# Design review: a minibinder against LptA

The target was LptA from Candidatus Schneideria nysicola, a periplasmic protein that helps carry lipopolysaccharide to the outer membrane. Every structure and outcome here is a computational prediction, and none comes from an assay.

Target sequence: MVLANTTDKKNPIYIQSQNQSINMETGIITFTGNIVITHSTIEIHADKVIITYSNKNSNSASIIKGYGQPIKIYCFFEKNGEKIYAQSEKICYDINNNIILLTDNAYIKKINGTIKSDCISFLIKEKRIEAFSTNSRQQVVTTLLHPEIFKSK

Starting binder, 64 residues: MAYILRETPDITVIYDPDRDGGVADIEVDISSEEGLRAFKDALKEIRRRNPNATINVRITFADQ

Modelled complex:
């Protein structure tokens, strides 16, 4: 009944790049040079992308790490036509959970505002953005992607 | 024109030497070491044929 994971495991990731290499001993796949990643409604532009093939029977292989100055992310929600732009210097994209973690000079820009933080978690399927400070035990700022949502404070 | 450079259960490689200075399309399942090895071998073969080829990759992950 929960729609949190309607995408099946056969949803491939499309990656275009100028250079590719694989280290069989570490299981590290490295992409460099004008990288474009497309997956579902997400398009990511990066300078370096790393995918790690881990131990057999591990789901961690569905994690993509990206690096750029900045990485640029475009996300389109067809149902309501919403377009979201995001950028940061680093990302960690959890494919199976539809979560993008943006770190270092991260911000997300949407039609009704901009969110900036050291660290932003974008829960794509839920249209939810969570902003954190990674520097200390300081407060976490959470912002929801809903048309009617406004919060005092 | 495009042709199939390699086709196994783990990988399909299609290469078009006439498109934009050479374009290779790789579809690969990296859920096993065999798939990862096939991917490495394909990359090596494409670069041997055309050092400047554009390589597009479609990757499938296993869900265990």
């Amino acid at each position: 009944m929960v729609l949190a994971n309607t995408t099946d495991k056969k949803n491939p990731i499309y990656i275009q790049s100028q250079n590719q290499s694989i280290n069989m001993e570490t299981g590290i796949i490295t992409f460099t040079g004008n990288i474009v990643i497309t997956h579902s409604t997400i398009e990511i532009h990066a300078d370096k992308v790393i995918i790690t093939y881990s131990n057999k029977n591990s789901n961690s292989a569905s994690i993509i790490k990206g690096y750029g100055q900045p990485i640029k992310i475009y996300c389109f929600f067809e149902k309501n036509g919403e377009k979201i732009y995001a950028q940061s210097e680093k990302i960690c994209y959890d494919i199976n959970n539809n979560i993008i973690l943006l770190t270092d000079n991260a911000y997300i820009k949407k039609i009704n505002g901009t969110i900036k933080s050291d660290c932003i978690s974008f829960l794509i399927k839920e249209k939810r953005i969570e902003a954190f400070s990674t520097n200390s035990r300081q407060q976490v700022v959470t912002t929801l992607l809903h048309p009617e949502i406004f919060k005092s404070k | 024109m495009a042709y199939i450079l390699r086709e196994t259960p783990d990988i399909t490689v299609i290469y078009d030497p006439d498109r934009d200075g050479g374009v290779a399309d790789i579809e690969v399942d990296i859920s096993s070491e065999e798939g990862l090895r096939a991917f490495k071998d394909a990359l090596k073969e494409i670069r041997r044929r055309n050092p400047n080829a554009t390589i597009n990759v479609r990757i499938t992950f296993a869900d265990q």

The site lay along an exposed edge of the target's β-structure. The binder's fourth strand paired with the backbone of target Ile13 and Ile15, while its helix covered target Gln20, Ile22, Met24, Ile29, Phe31 and Tyr53. Each candidate was built on the reference, meaning the best design so far, and compared with it. Mutations always refer to the binder.

## F61D + Q64D

The F61D + Q64D candidate was predicted to perform worse against the target than the reference. Binder Phe61, in the loop after the fourth strand, had rested against target Ile13, Ile51 and Ser62. Aspartate made no lasting contact there, and the terminal Asp64 only grazed the target. A carboxylate is a poor partner for isoleucines, so losing the ring was the likely cause, although binder Lys40 also lost a hydrogen bond.

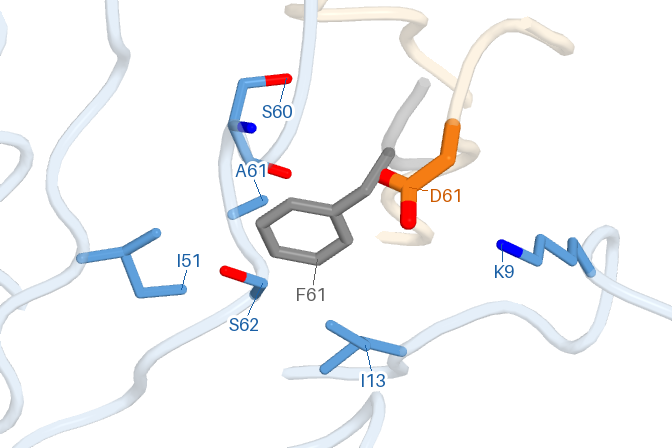
F61D, with the old side chain in gray, the new one in orange and target residues, including Ile13, Ile51 and Ser62, in blue. Here and below, any dashes link polar atoms that lie close in one sampled model; a bond that most other predictions lack is treated as absent in the text.

## E7K + K40A

Judged against the reference, E7K + K40A had a firmer predicted hold. In the binder helix, Ala40 gave up the lysine's hydrogen bond to the backbone of target Ile22 but still lay against Ile22 and Met24. A methyl group suits that nonpolar surface and favors a helix. Position 7, in the first strand, reversed its charge without engaging the target. Their contributions could not be separated, and both mutations were carried forward.

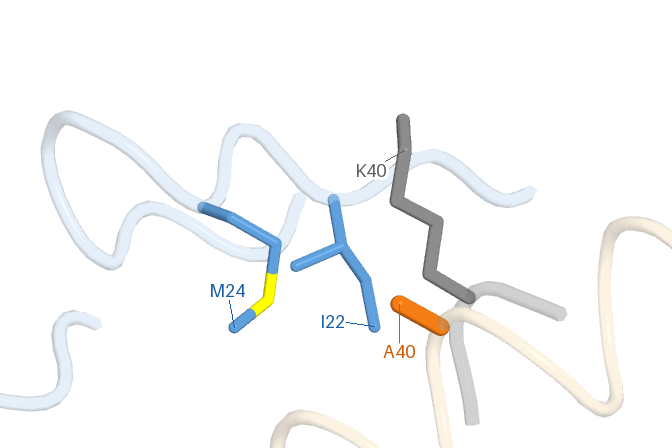
K40A beside target Ile22 and Met24.

## I46V + R58A

With I46V + R58A included, the binder was expected to outbind the reference. Helix position 46 stayed clear of the target with either residue. On the pairing strand, Arg58 had lain across target Pro12 and Tyr14, whereas alanine reached only Tyr14. Removing a flexible cation near the target's lysine-rich N-terminal segment may have helped, but the contacts alone did not explain the gain. Both mutations joined the reference.

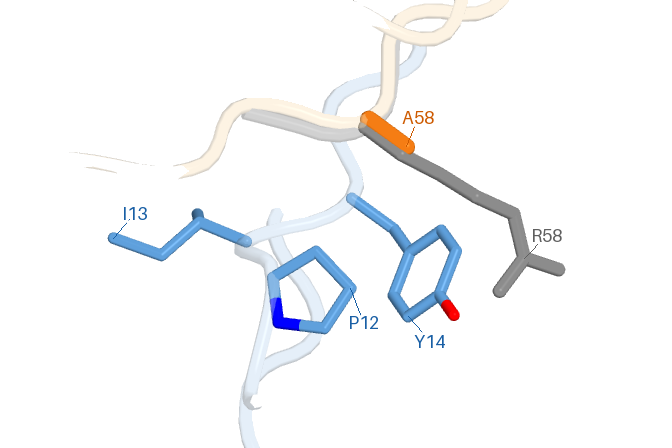
R58A with target Pro12, Ile13 and Tyr14.

## F39I + A62H

The computed verdict on F39I + A62H was a severely impaired binder. From the helix, binder Phe39 had spanned target Ile22 and Ile29, and the shorter isoleucine reached only Ile22. In the binder's tail, His62 lost the alanine's faint touch on target Ser60. Poorer coverage of the hydrophobic patch, perhaps compounded by β-branching in a helix, seemed the likelier explanation.

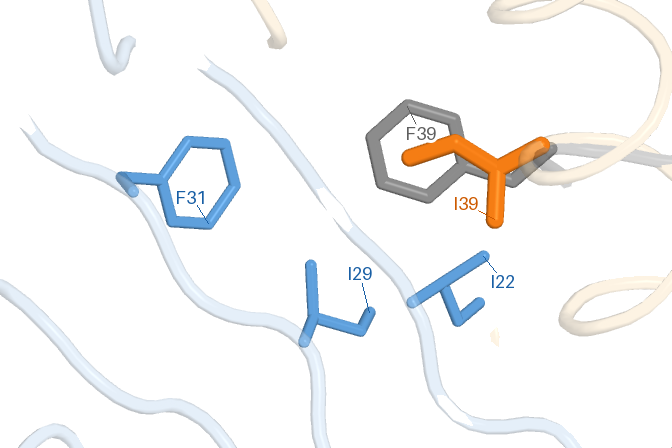
F39I near target Ile22, Ile29 and Phe31.

## L36F + F39L

With L36F + F39L, the modelled hold on the target loosened sharply. The swap moved the aromatic ring one turn along the helix. Phe36 kept the leucine's target partners, Ile22, Met24, Ile29 and Tyr53, and added Gly27. However, Leu39 fell short of target Ile29, and binder Ala40 lost Met24. A new backbone hydrogen bond between binder Ile55 and target Ser17 did not compensate. The placement of bulk apparently mattered even when composition was unchanged.

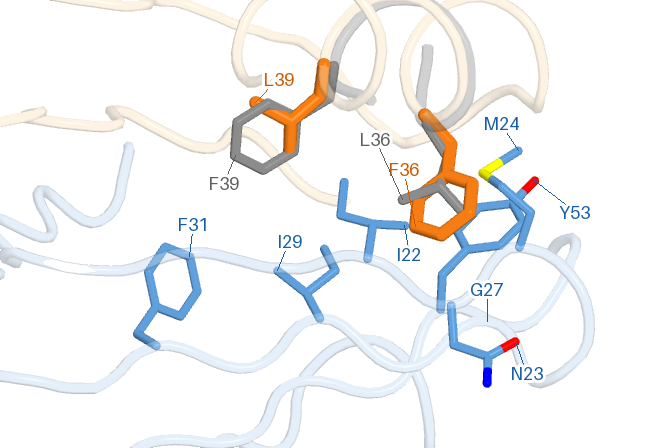
L36F + F39L among target Ile22, Met24, Gly27, Ile29, Phe31 and Tyr53.

## A40G + R47I + A62V

For predicted binding, A40G + R47I + A62V was highly detrimental. Gly40 left target Met24 and only brushed Ile22. Farther along the helix, Arg47 had hydrogen-bonded to target Gln20 and the backbone of Gln18, which an isoleucine side chain cannot do. Val62 merely skimmed target Asn96. Lost packing, lost polar anchoring and glycine's tendency to weaken a helix could all have contributed.

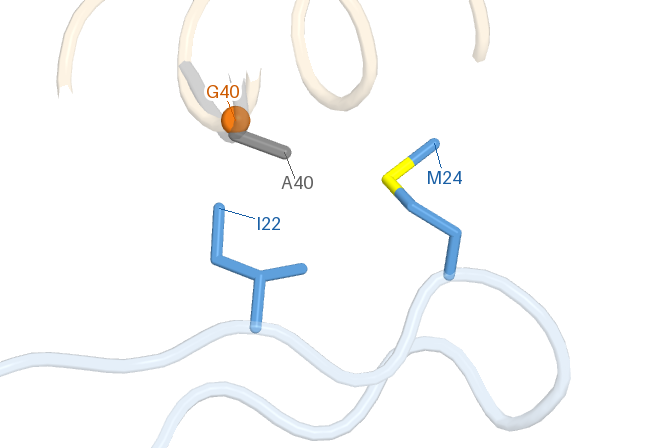
A40G opposite target Ile22 and Met24.

## L43E + I59L + T60V

The L43E + I59L + T60V candidate performed far worse than the reference in the prediction. On the binder strand, Leu59 kept the backbone bond to target Ile13 and added packing on Ile15, while Val60 settled against target Lys10 and Pro12. In the helix, Glu43 lost the leucine's contact with target Gln20 and put a charge beside Ile22. The cost of shielding that charge from water may have outweighed the added strand contacts.

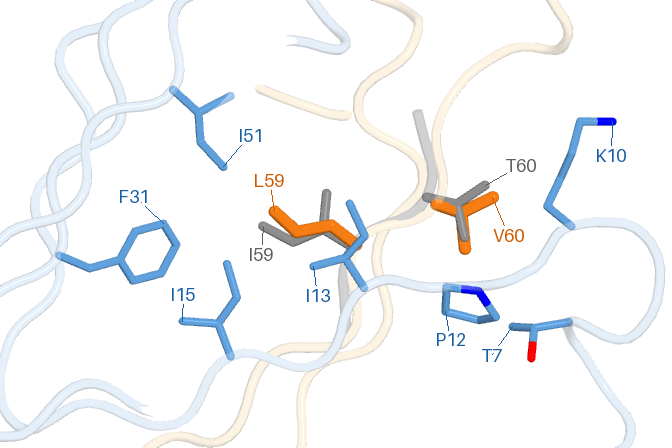
I59L + T60V with nearby target residues, including Lys10, Pro12, Ile13 and Ile15.

## M1P + I30L + T54K

Compared with the reference, the computed hold of M1P + I30L + T54K was firmer. Neither the N-terminal residue nor strand position 54 engaged the target steadily, before or after. Loop residue Leu30, like the isoleucine, only grazed target Ile29 and Tyr53. Elsewhere, binder Phe39 gained target Phe31 and binder Phe61 gained target Ala61, suggesting an indirect improvement in how the binder sat. All three mutations were kept.

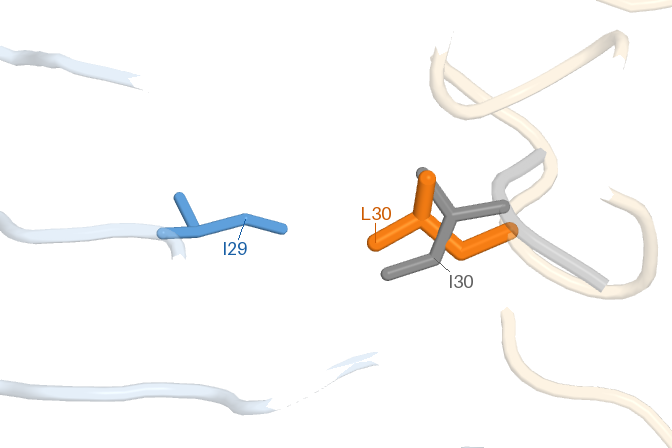
I30L next to target Ile29.

## L36F + L43F

A binder carrying L36F + L43F was expected to underperform the reference by a wide margin. Phe36 again added target Gly27 to the leucine's contacts, and Phe43 retained target Gln20 and Ile22. Binder Phe61 picked up target Ile95, but Phe39, between the new rings, lost target Phe31. The extra bulk plausibly crowded the helix face and unseated its central aromatic residue.

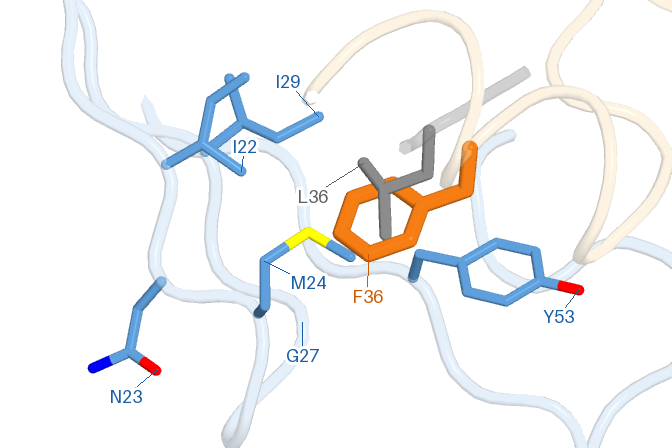
L36F surrounded by target Ile22, Met24, Gly27, Ile29 and Tyr53.

## L36I + I55N

L36I + I55N was predicted to be a badly impaired binder. Ile36 kept target Tyr53 but lost Ile22, Met24 and Ile29. Binder Phe39 also parted from target Ile22 and Phe31, and binder Glu33 lost its backbone hydrogen bond to Tyr53. On the strand, Asn55 stayed against target Gln20, added a hydrogen bond to it and paired with the backbone of Ser17. These polar gains evidently did not offset the disturbed helix packing.

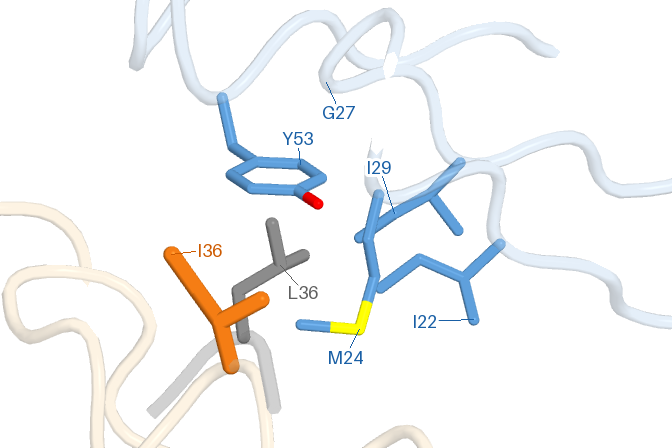
L36I facing target Ile22, Met24, Ile29 and Tyr53.

## L36I + K54Q + Q64N

With L36I + K54Q + Q64N, the predicted hold loosened. Gln54 only brushed target Gln16 and Ser17, and Asn64 lost the glutamine's glancing contacts. Ile36 again retained only target Tyr53, with the same losses at binder Glu33 and Phe39. Seeing this pattern with different accompanying mutations implicated L36I. Isoleucine matches leucine in size but branches closer to the backbone, which probably spoiled the fit.

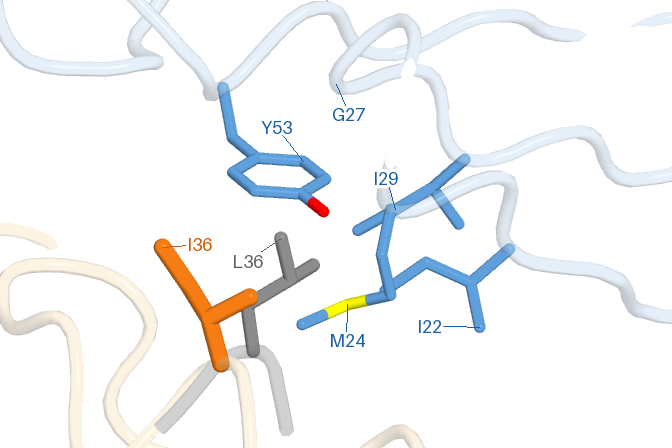
L36I with target Ile22, Met24, Gly27, Ile29 and Tyr53.

## A58E + F61M

A58E + F61M was strongly detrimental to modelled binding. Glu58 added target Pro12 to the alanine's contact with Tyr14, and Met61 kept the phenylalanine's partners, target Ile13, Ile51, Ala61 and Ser62. The contacts did not account for the drop. A flexible methionine may have filled the pocket less snugly than a ring, or glutamate may have been ill suited to its nonpolar neighbors.

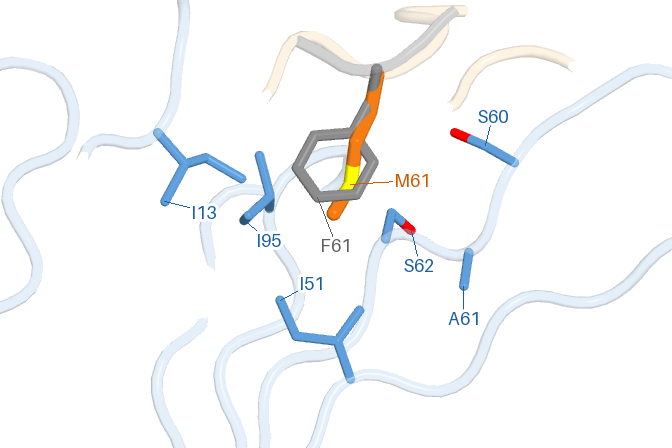
F61M among target Ile13, Ile51, Ala61, Ser62 and Ile95.

## E33V + A40N

Against the target, E33V + A40N was predicted to perform on par with the reference, which stayed in place. Near the start of the helix, Val33 lost the glutamate's packing on target Tyr53 but preserved the backbone hydrogen bond. Asn40 covered target Ile22 and Met24 as alanine had. Unless opposing effects cancelled, both positions allowed some variation while those interactions survived.

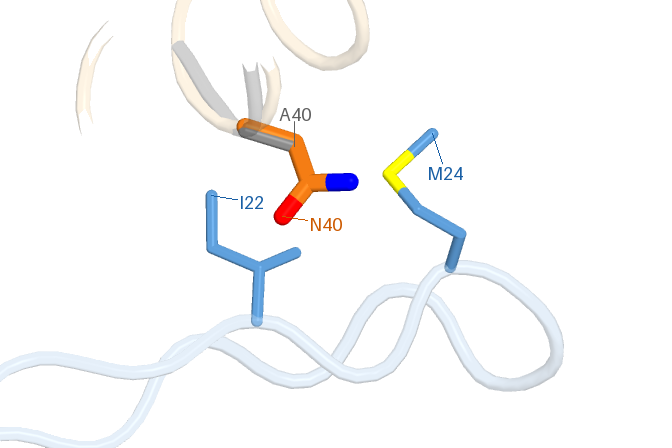
A40N alongside target Ile22 and Met24.

## V57I + A58I + F61M

Judged against the reference, V57I + A58I + F61M had a much looser predicted hold. Ile57 kept the backbone bond to target Ile15 and gained Gln20 and Phe31, while Ile58 added target Pro12. However, Met61 lost target Ile51 and Ser62, binder Phe39 lost target Phe31, and binder Thr60 lost target Lys10. The bulkier strand may have displaced neighboring contacts, and methionine again came under suspicion without being tested alone.

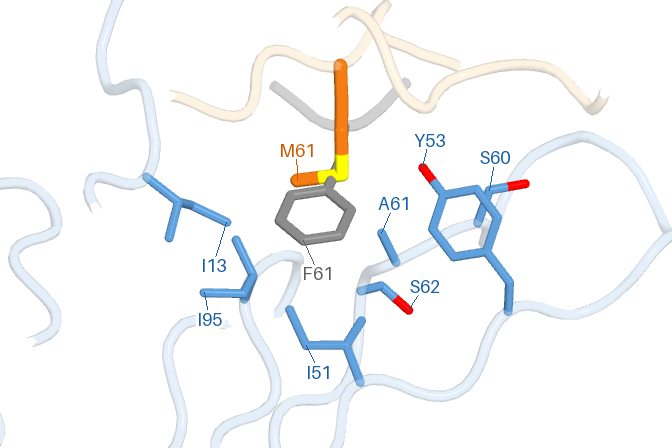
F61M near target Ile13, Ile51, Ala61 and Ser62.

## E33A + A58P + I59V

With E33A + A58P + I59V included, the binder was expected to fall far short of the reference. Val59 kept its backbone bond to target Ile13 and gained Ile15 and Ile51. Pro58 still touched target Tyr14, but proline lacks an amide hydrogen and fits poorly within a strand. Ala33 lost its hold on target Tyr53. Binder Leu30 and Ser31 met that tyrosine instead, while Leu36 left it and Phe39 left target Ile29 and Phe31, suggesting that the helix had slipped.

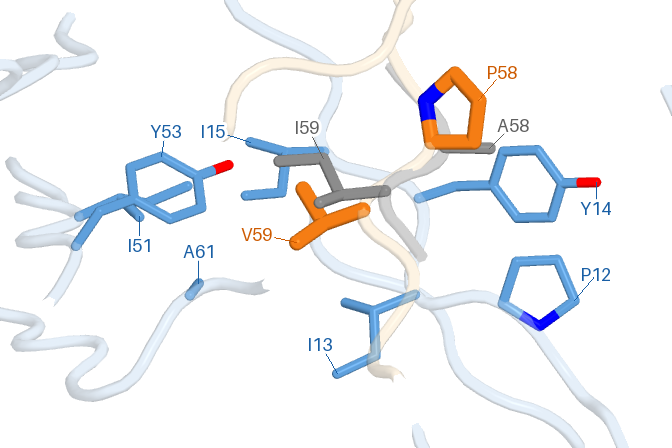
I59V + A58P with target residues including Ile13, Tyr14, Ile15 and Ile51.

## F39L + R49E + Q64D

The computed verdict on F39L + R49E + Q64D was an impaired binder. Leu39 held on to target Ile22 but could not reach Ile29 or Phe31. Helix position 49 had no lasting target contact with either charge, and Asp64 lost only faint ones. The added negative charge might have mattered, but the shrunken footprint matched the earlier replacements of Phe39.

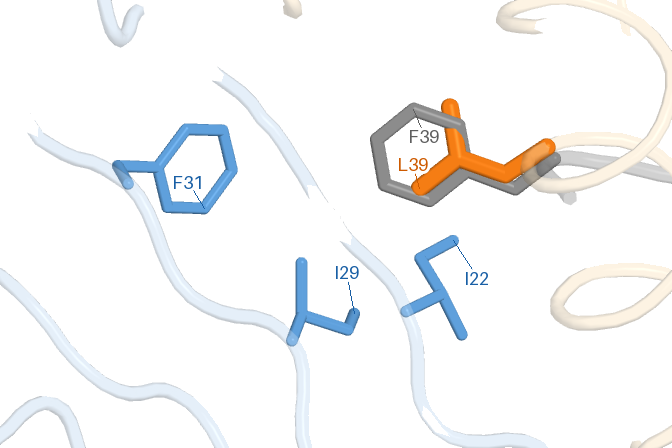
F39L opposite target Ile22, Ile29 and Phe31.

## L43M + A58M

With L43M + A58M, the modelled hold loosened greatly. Met43 added target Ser21 to the leucine's Gln20 and Ile22, and Met58 reached target Pro12 as well as Tyr14. Meanwhile, binder Phe61 lost target Ile51. Flexible side chains may have bought peripheral contacts at the expense of a well-seated ring, although the responsible mutation remained unclear.

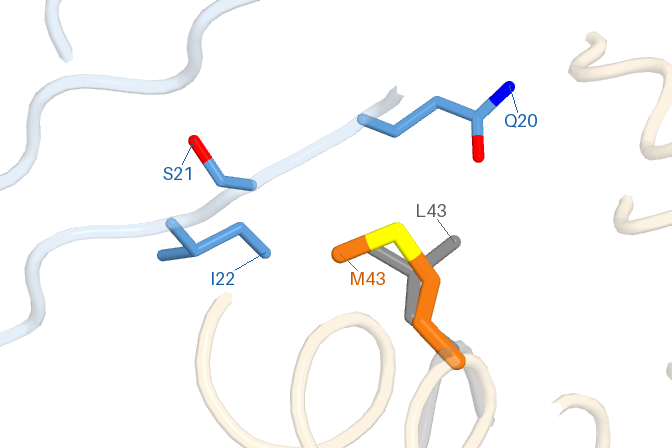
L43M beside target Gln20, Ser21 and Ile22.

## The final design

The best design overall carried M1P + E7K + I30L + K40A + I46V + T54K + R58A. It was predicted to bind far better than the start, with a confidently modelled interface that included a salt bridge between binder Asp29 and target Lys10.

Final sequence: PAYILRKTPDITVIYDPDRDGGVADIEVDLSSEEGLRAFADALKEVRRRNPNAKINVAITFADQ

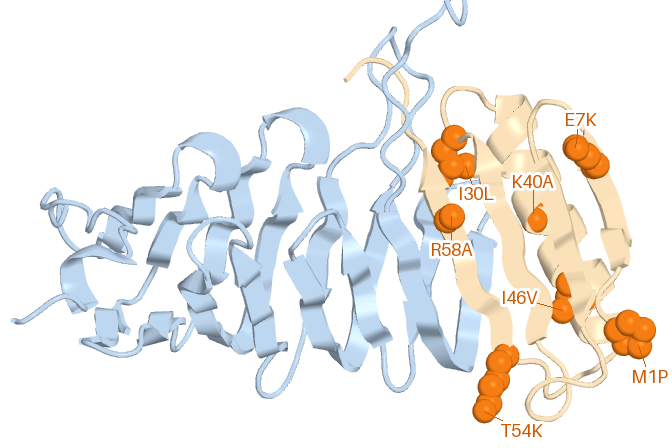
The whole final complex, with the target in pale blue, the binder in pale orange and side chains that differ from the start as orange spheres.

## What the target wanted

The predictions favored a binder that paired with the target's edge strand and covered the adjacent hydrophobic surface. Binder Val57 and Ile59 supplied backbone bonds to target Ile15 and Ile13. In the helix, the preferred residues were Leu36 against target Ile22, Met24, Ile29 and Tyr53, Phe39 across Ile22, Ile29 and Phe31, and Leu43 against Gln20 and Ile22. Binder Phe61 covered target Ile13 and Ile51. At the margins, binder Arg47 hydrogen-bonded to target Gln18 and Gln20, and the backbone of binder residue 33 to target Tyr53.

Alanine served well at binder positions 40 and 58, and asparagine appeared tolerable at 40. The predictions disfavored candidates with isoleucine or phenylalanine at 36, aliphatic residues at 39, an acid or methionine at 43 or 61, phenylalanine at 43, glycine at 40, or proline and other larger residues at 58. Because every candidate combined mutations, these preferences remained inferences. Extra contacts often accompanied poorer predicted binding, and every improvement left the main hydrophobic anchors unchanged.